Client: The target is a bacterial transcriptional repressor, and its site mixes greasy helix and loop surfaces with charges of both signs. How does a nanobody satisfy both kinds of chemistry?

Target sequence: MGVTSKRDAMVQGMREAGLKMTPQRLAIVGELADDPTHPTAQELYDRLQPAMPTMSFATVYNTLSALAEAGLVTPRALTTGGTRFDPNVVPHDHAVCDVCGVVTDIRRVDTPPVSVPDGFVIRAVERVYRGLCARCATA

Starting nanobody: QLQLVESGGGLVQAGGSMRLSCAASGSFSNVLDGWHRQAPGKQRELVAAIHRDVTYEDDSVKGRFTISRDNTKNTVYLQMNSLKVEDTAVYYCARAVLNGGVKLYWGQGTQVTVSS

The two are predicted to dock like this:
């Protein structure tokens, strides 16, 4: 039984959506698939554009949007400065440094059930731990 | 300290074939390799690229040029068939090392001249 890498799943999902796998899109998925920091579109563009001068911000953003629509990346509101794109589809939590904004995946642990108002239907739970990373705690 | 060394260029008659090689130093697992070319008076253009098992060839060379990679030798190839005078250019190997920021490396280039 074979395991498809996150990058391979992204290529497959984009092809199924009718998108051509251009060099720009190959670079985007190659940089994103195993990125633990959950970059914004701007951060990903800034990494790629110097190496690929024809890369546009629109290309980066539209590729990320297509991946999100396919369920291959999860848009997250973890930090100020815009949506972050999380390629890890296995359930997990996040730690966010309040000073530098670094995001780290955390293994999910069981928590007690919560009470919600009558009639509210829970569709998703996000858990975020906010504080200081080791570097910023000692600065 | 990644180095890229191209070889295989030279003079070839139109309709002929040539294979370019780009040997890379160092070991990397997440790279986007490409061949670019720059004809006299023209801007440098991407000709072909490869990331893992997925390849791209520009429309102007599709069906004639094939990019491939031998991971054992850390070498990228550009097989050029049915060459035209318009393919005359300096061909550059490029490697973009991905993961947590992108670093681009270029070879020095190899001249390909296609005579009619």
């Amino acid at each position: 039984m074979g395991v498809t890498s996150k990058r391979d799943a992204m290529v497959q999902g984009m092809r199924e959506a009718g998108l051509k796998m251009t060099p720009q899109r190959l670079a985007i998925v190659g940089e994103l698939a195993d990125d633990p920091t959950h970059p914004t579109a701007q951060e990903l563009y800034d990494r790629l554009q110097p190496a690929m001068p024809t890369m546009s911000f629109a290309t980066v953003y539209n590729t990320l949007s297509a991946l999100a629509e396919a369920g291959l990346v999860t848009p997250r509101a973890l930090t100020t400065g815009g949506t972050r794109f999380d390629p890890n589809v296995v359930p997990h939590d996040h730690a966010v440094c309040d000073v530098c904004g670094v995001v780290t995946d955390i293994r999910r642990v069981d928590t007690p059930p919560v009470s919600v108002p009558d009639g509210f239907v829970i569709r998703a739970v996000e858990r975020v731990y906010r504080g200081l990373c080791a570097r910023c705690a000692t600065a | 300290q990644l180095q890229l060394v191209e070889s295989g260029g030279g003079l070839v008659q139109a309709g002929g074939s040539m294979r370019l090689s780009c040997a890379a130093s160092g070991s990397f697992s997440n790279v986007l390799d490409g061949w670019h070319r720059q004809a006299p008076g023209k801007q440098r253009e991407l000709v072909a690229a490869i990331h893992r098992d997925v390849t791209y060839e520009d429309d102007s060379v599709k069906g004639r040029f094939t990019i491939s990679r031998d991971n054992t030798k850390n070498t990228v190839y550009l097989q050029m068939n049915s060459l035209k005078v318009e393919d005359t250019a300096v061909y550059y190997c490029a490697r973009a090392v991905l993961n947590g920021g992108v670093k681009l490396y270029w070879g020095q280039g190899t001249q390909v001249t296609v005579s009619s």

Consultant: We can take it swap by swap, numbering sequentially along each chain rather than by an antibody scheme. All structures and outcomes here are computed, not measured.

Client: In the binder's CDR3, Asn99 makes a backbone hydrogen bond to target Glu31. Is N99G bad news for binding?

Consultant: No, predicted binding improves greatly, and this becomes the working design. The bond persists, while binder Val54 trades target Arg7 for Met21. Glycine may allow a backbone shape that a side chain would strain.

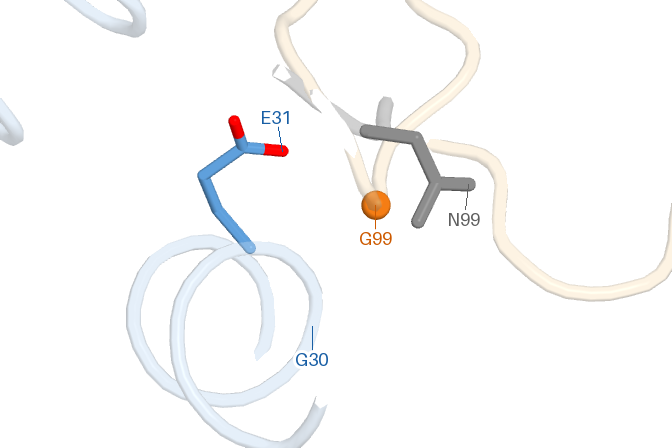
N99G beside target Gly30 and Glu31, with the old residue gray, the new orange and the target blue. Only one of the repeated predictions is pictured each time, with dashes for its possible hydrogen bonds; a bond that most other predictions lack is treated as absent in the text.

Client: Gly99 now holds that bond to target Glu31. Is G99A worth it?

Consultant: Probably not, as binding is predicted to fall. The bond survives and binder Leu98 also reaches Glu31, so the methyl group's cost may lie in loop geometry.

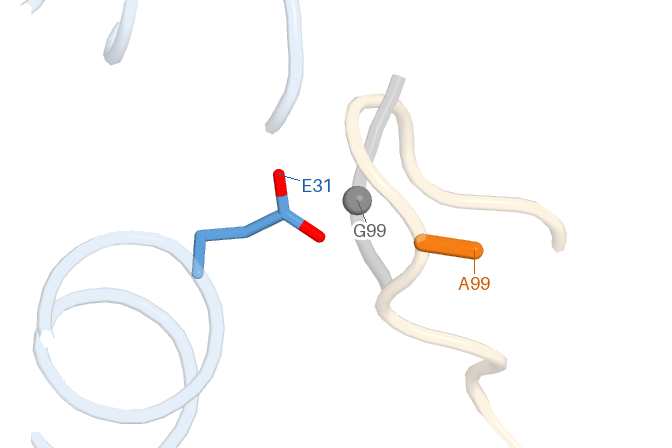
G99A beside target Glu31, with the old binder overlaid on the new pose.

Client: Val54 in CDR2 rests against target Met21, Thr22, Pro23 and Leu26. How does V54F alter the interaction?

Consultant: The modelled interaction weakens. Phenylalanine loses Thr22, and although CDR1 gains hydrogen bonds to target Arg7, binder Arg52 nears the like-charged target Arg15. The ring may shift how the binder sits.

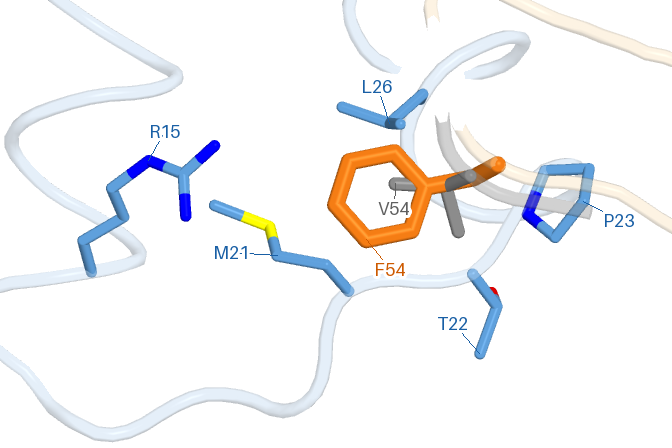
V54F with target Arg15, Met21, Thr22, Pro23 and Leu26.

Client: Arg52 in CDR2 forms a salt bridge with target Asp8, touches Val11 and Leu26, and lies near Arg7. Where does R52Y stand against the working design?

Consultant: Far behind in predicted binding. Tyrosine lies against target Arg7, which probably cannot repay the lost charge pairing and packing.

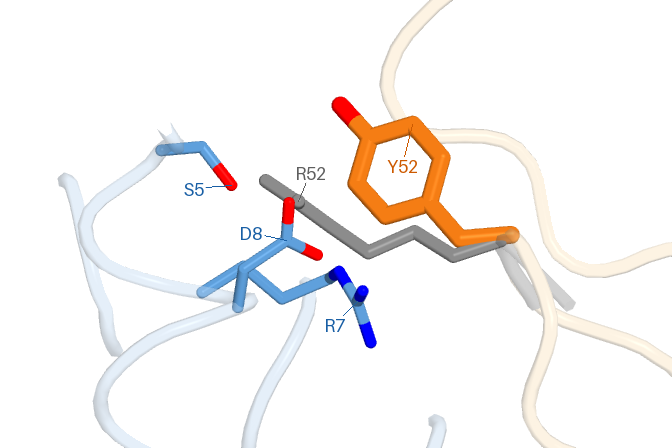
R52Y near target Ser5, Arg7 and Asp8, with the old binder overlaid on the new pose.

Client: Leu32 in CDR1 touches target Met52. Does L32I make the association less stable?

Consultant: Yes, much less stable in the prediction. Isoleucine keeps Met52 and adds target Ala27, so the contacts don't explain it. Branching next to the backbone may fit poorly here.

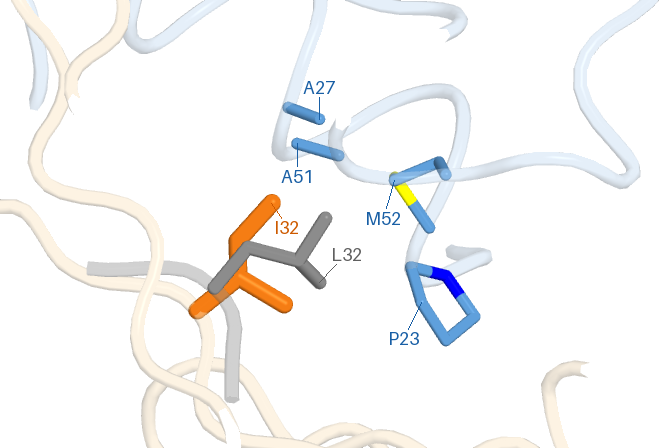
L32I among target Pro23, Ala27, Ala51 and Met52.

Client: Gly101 in CDR3 hydrogen-bonds through its backbone to target Glu31. Is G101K bad news?

Consultant: Yes, expected binding drops. Lysine finds no lasting partner, though binder Asp59 gains a salt bridge with target Lys20. The lost backbone bond may depend on glycine's flexibility.

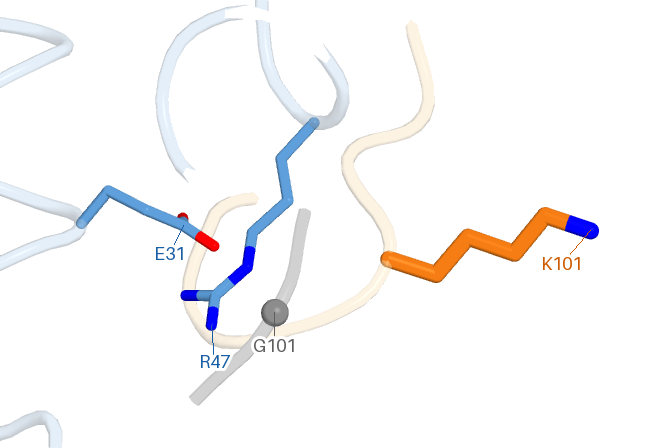
G101K near target Glu31 and Arg47.

Client: Back at binder Gly99, with its backbone bond to target Glu31, is G99M worthwhile?

Consultant: Probably not; weaker binding is predicted. The bond remains, but binder Leu32 leaves target Met52, among other shifts. Again, a side chain may constrain the loop.

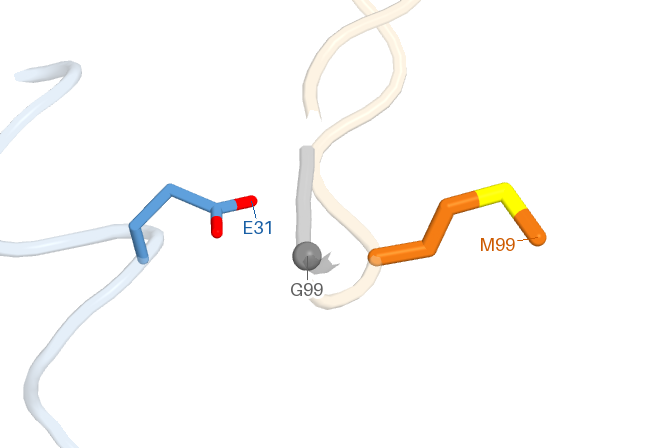
G99M beside target Glu31, with the old binder overlaid on the new pose.

Client: Val102 in CDR3 lies against target Glu31, Arg47 and Leu48. What does V102G do to the interaction?

Consultant: Its predicted strength is about unchanged. Glycine only grazes the target, and binder Gly101 loses its hydrogen bond. New contacts from binder Ala96 to target Ala51 and binder Leu104 to target Pro53 may compensate. The working design keeps valine.

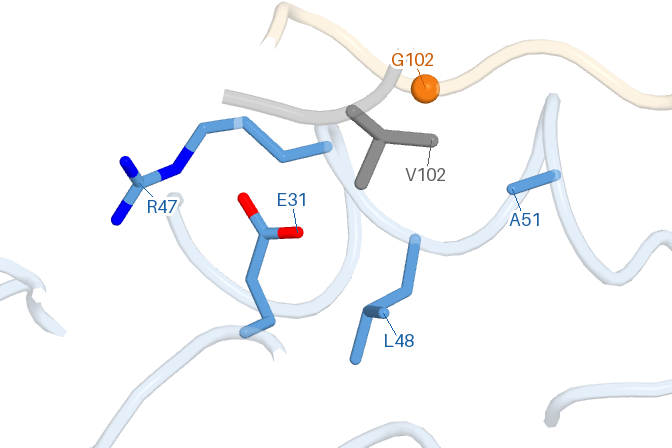
V102G with target Glu31, Arg47, Leu48 and Ala51.

Client: Binder Arg52 pairs with target Asp8, close to Arg7. Where does the charge reversal R52E place?

Consultant: Level with the working design in computed binding, so arginine stays. Glutamate pairs with target Arg7 and sits near Asp8, exchanging attraction and repulsion. Apparently either charge can find a partner here, whereas neutral tyrosine forms no salt bridge.

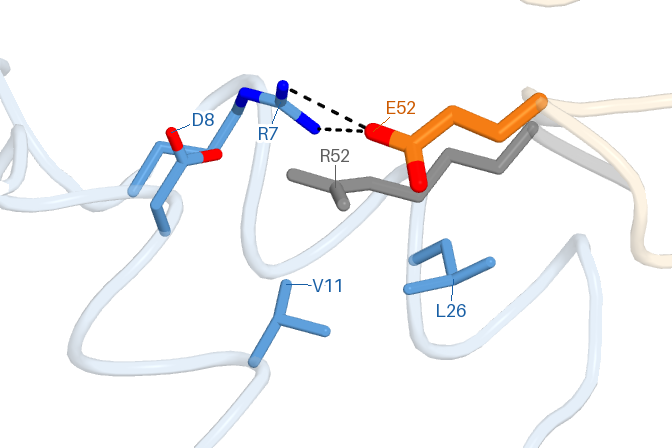
R52E with target Arg7, Asp8, Val11 and Leu26.

Client: Binder Val54 covers the target patch around Pro23 and Leu26. Does V54L destabilize the association?

Consultant: Yes, the predicted loss is large, and the binder has no reliable placement from which to read contacts. Both larger residues do worse, suggesting a preference for valine's compact shape, though size alone doesn't explain leucine faring worse than phenylalanine.

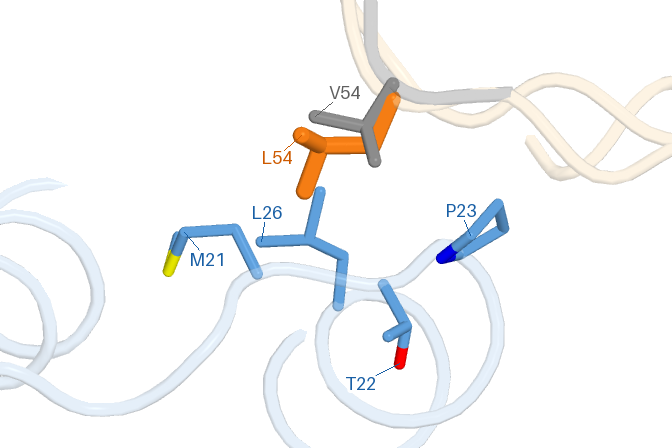
V54L overlaid on the earlier pose, with target Met21, Thr22, Pro23 and Leu26.

Client: Asn30 in CDR1 touches target Arg7 and Gly30, hydrogen-bonding to that glycine's backbone. Is N30S bad news?

Consultant: Yes, modelled binding falls sharply, and the pose becomes uncertain. Serine may be too short to make the amide's hydrogen bond.

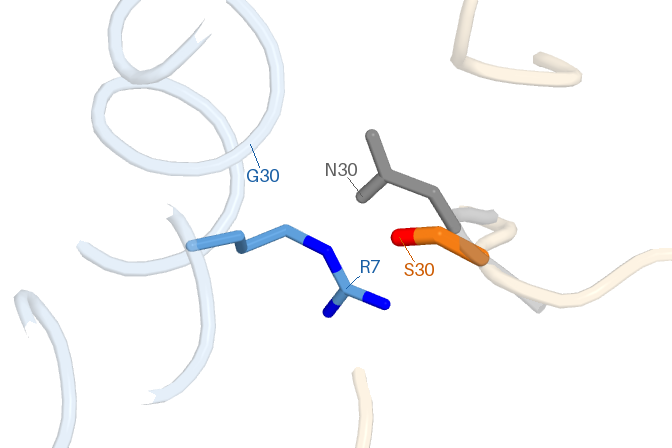
N30S overlaid on the earlier pose, with target Arg7 and Gly30.

Client: G99R puts a positive charge where the binder's backbone bonds to target Glu31. Worth it?

Consultant: Probably not; binding is expected to decline. Arginine keeps the backbone bond but adds no salt bridge. Glycine beats small, greasy, polar and charged alternatives here, which points to backbone freedom.

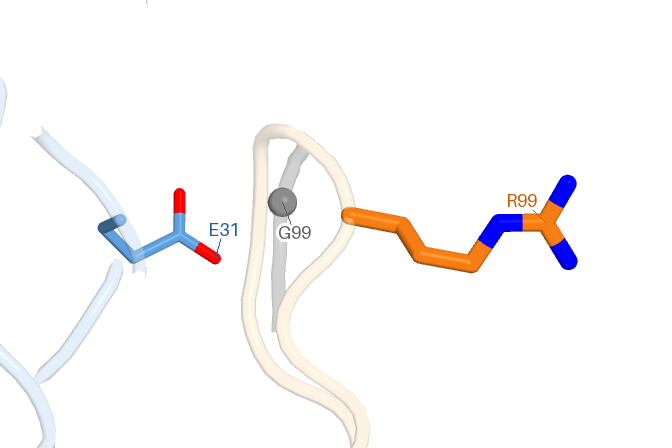
G99R beside target Glu31, with the old binder overlaid on the new pose.

Client: How does L32V, shortening the binder leucine that meets target Met52, change the interaction?

Consultant: It is greatly diminished in the prediction, with no dependable pose. Valine branches next to the backbone as isoleucine does, so both trials suggest that leucine's shape matters beyond its greasiness.

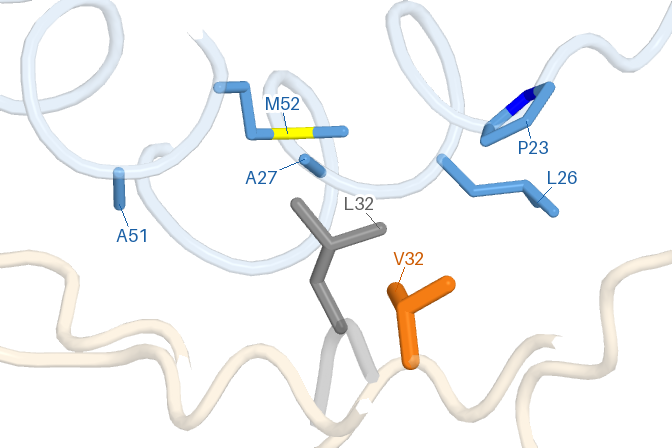
L32V with target Pro23, Leu26, Ala27, Ala51 and Met52.

Client: Leu104 in CDR3 sits on target Pro50 and Ala51. Where does L104Y stand?

Consultant: Far behind the working design in predicted binding. Its placement is unresolved, so crowding of this helix end by the rigid ring is only a guess.

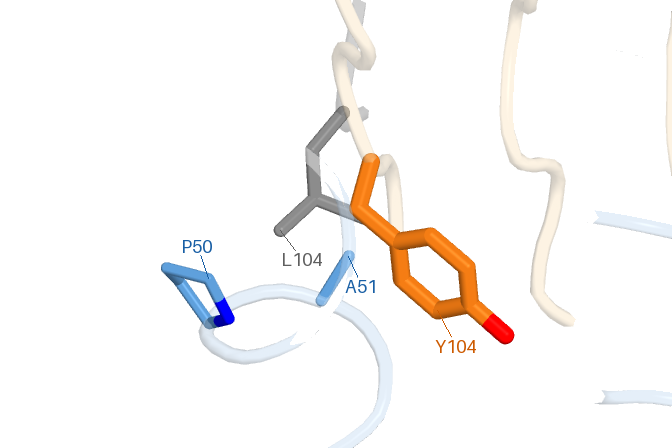
L104Y beside target Pro50 and Ala51.

Client: Tyr56 in CDR2 leans on target Pro23. Does Y56I make the association less stable?

Consultant: No, computed stability is about the same, and tyrosine stays. Isoleucine touches target Met21, Thr22, Pro23 and Leu26, while binder Val54 gives up Met21. The packing seems redistributed without net gain.

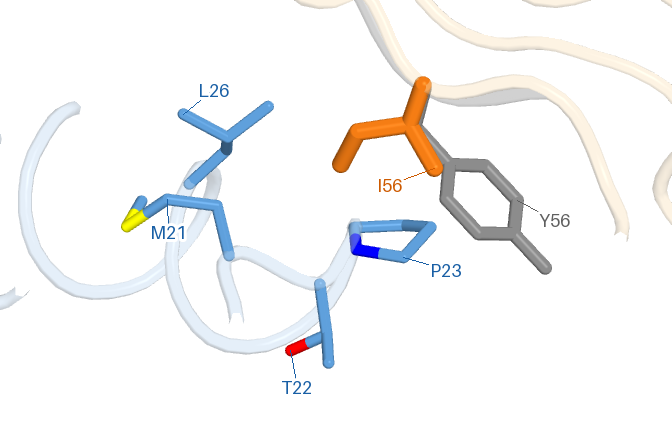
Y56I with target Met21, Thr22, Pro23 and Leu26, the old binder overlaid on the new pose.

Client: His51 in CDR2 contacts target Leu26. Is H51I bad news?

Consultant: No, it's good news for predicted binding, and the swap joins the working design. Isoleucine keeps Leu26 and adds target Pro23 and Ala27. An aliphatic side chain probably suits this nonpolar helix face better than a polar ring.

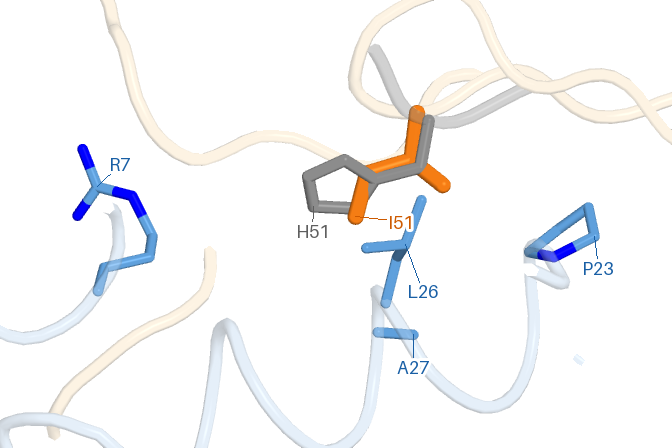
H51I with target Arg7, Pro23, Leu26 and Ala27.

Client: Binder Ile51 now spans target Pro23, Leu26 and Ala27. Is I51F worth making?

Consultant: Probably not; a large fall in binding is predicted. Phenylalanine retains only Leu26, and binder Arg52 loses its packing against target Val11 and Leu26. The broad ring seems to fit poorly and displace its neighbour.

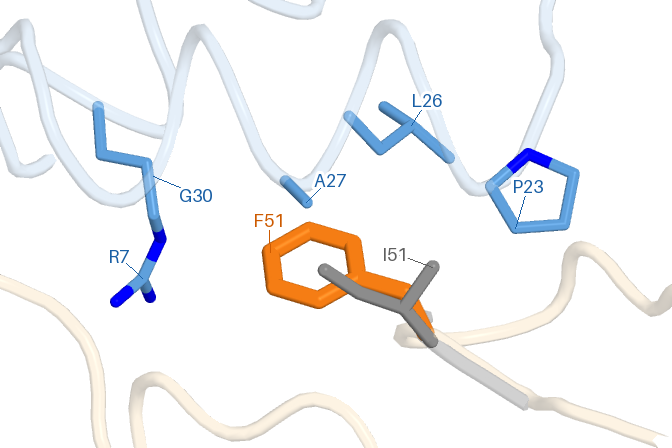
I51F with target Arg7, Pro23, Leu26, Ala27 and Gly30.

Client: Which design ranks highest overall?

Consultant: N99G+H51I, with a confidently modelled interface and far better predicted binding than the start.

Its sequence: QLQLVESGGGLVQAGGSMRLSCAASGSFSNVLDGWHRQAPGKQRELVAAIIRDVTYEDDSVKGRFTISRDNTKNTVYLQMNSLKVEDTAVYYCARAVLGGGVKLYWGQGTQVTVSS

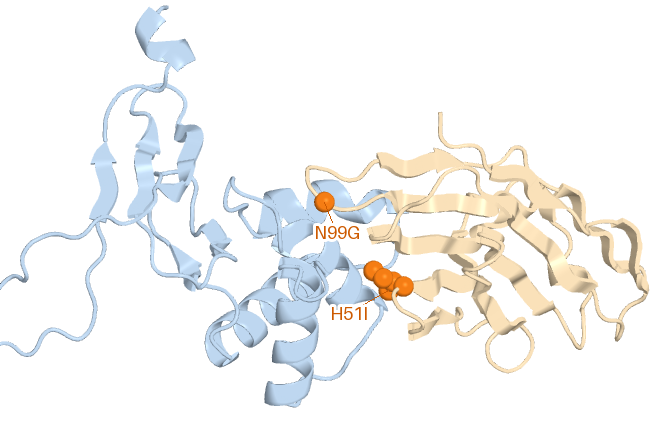
The whole complex, target pale blue and binder pale orange, with N99G+H51I as orange spheres.

Client: What does this target want from a binder?

Consultant: The predictions favor closely fitted aliphatic side chains: binder Ile51 and Val54 on the target's Pro23 and Leu26 patch, binder Leu32 on target Met52, and binder Leu104 on target Pro50 and Ala51.

Around these, they favor binder Asn30 bonding to the backbone of target Gly30, glycines at binder positions 99 and 101 offering their backbones to target Glu31, and either arginine or glutamate at binder position 52, facing target Arg7 and Asp8. Binder positions 56 and 102 each tolerate the one swap tried.

On the binder, they argue against aromatic replacements at 51, 52, 54 and 104, leucine at 54, branching next to the backbone at 32, shortening Asn30, and adding side chains to those two glycines.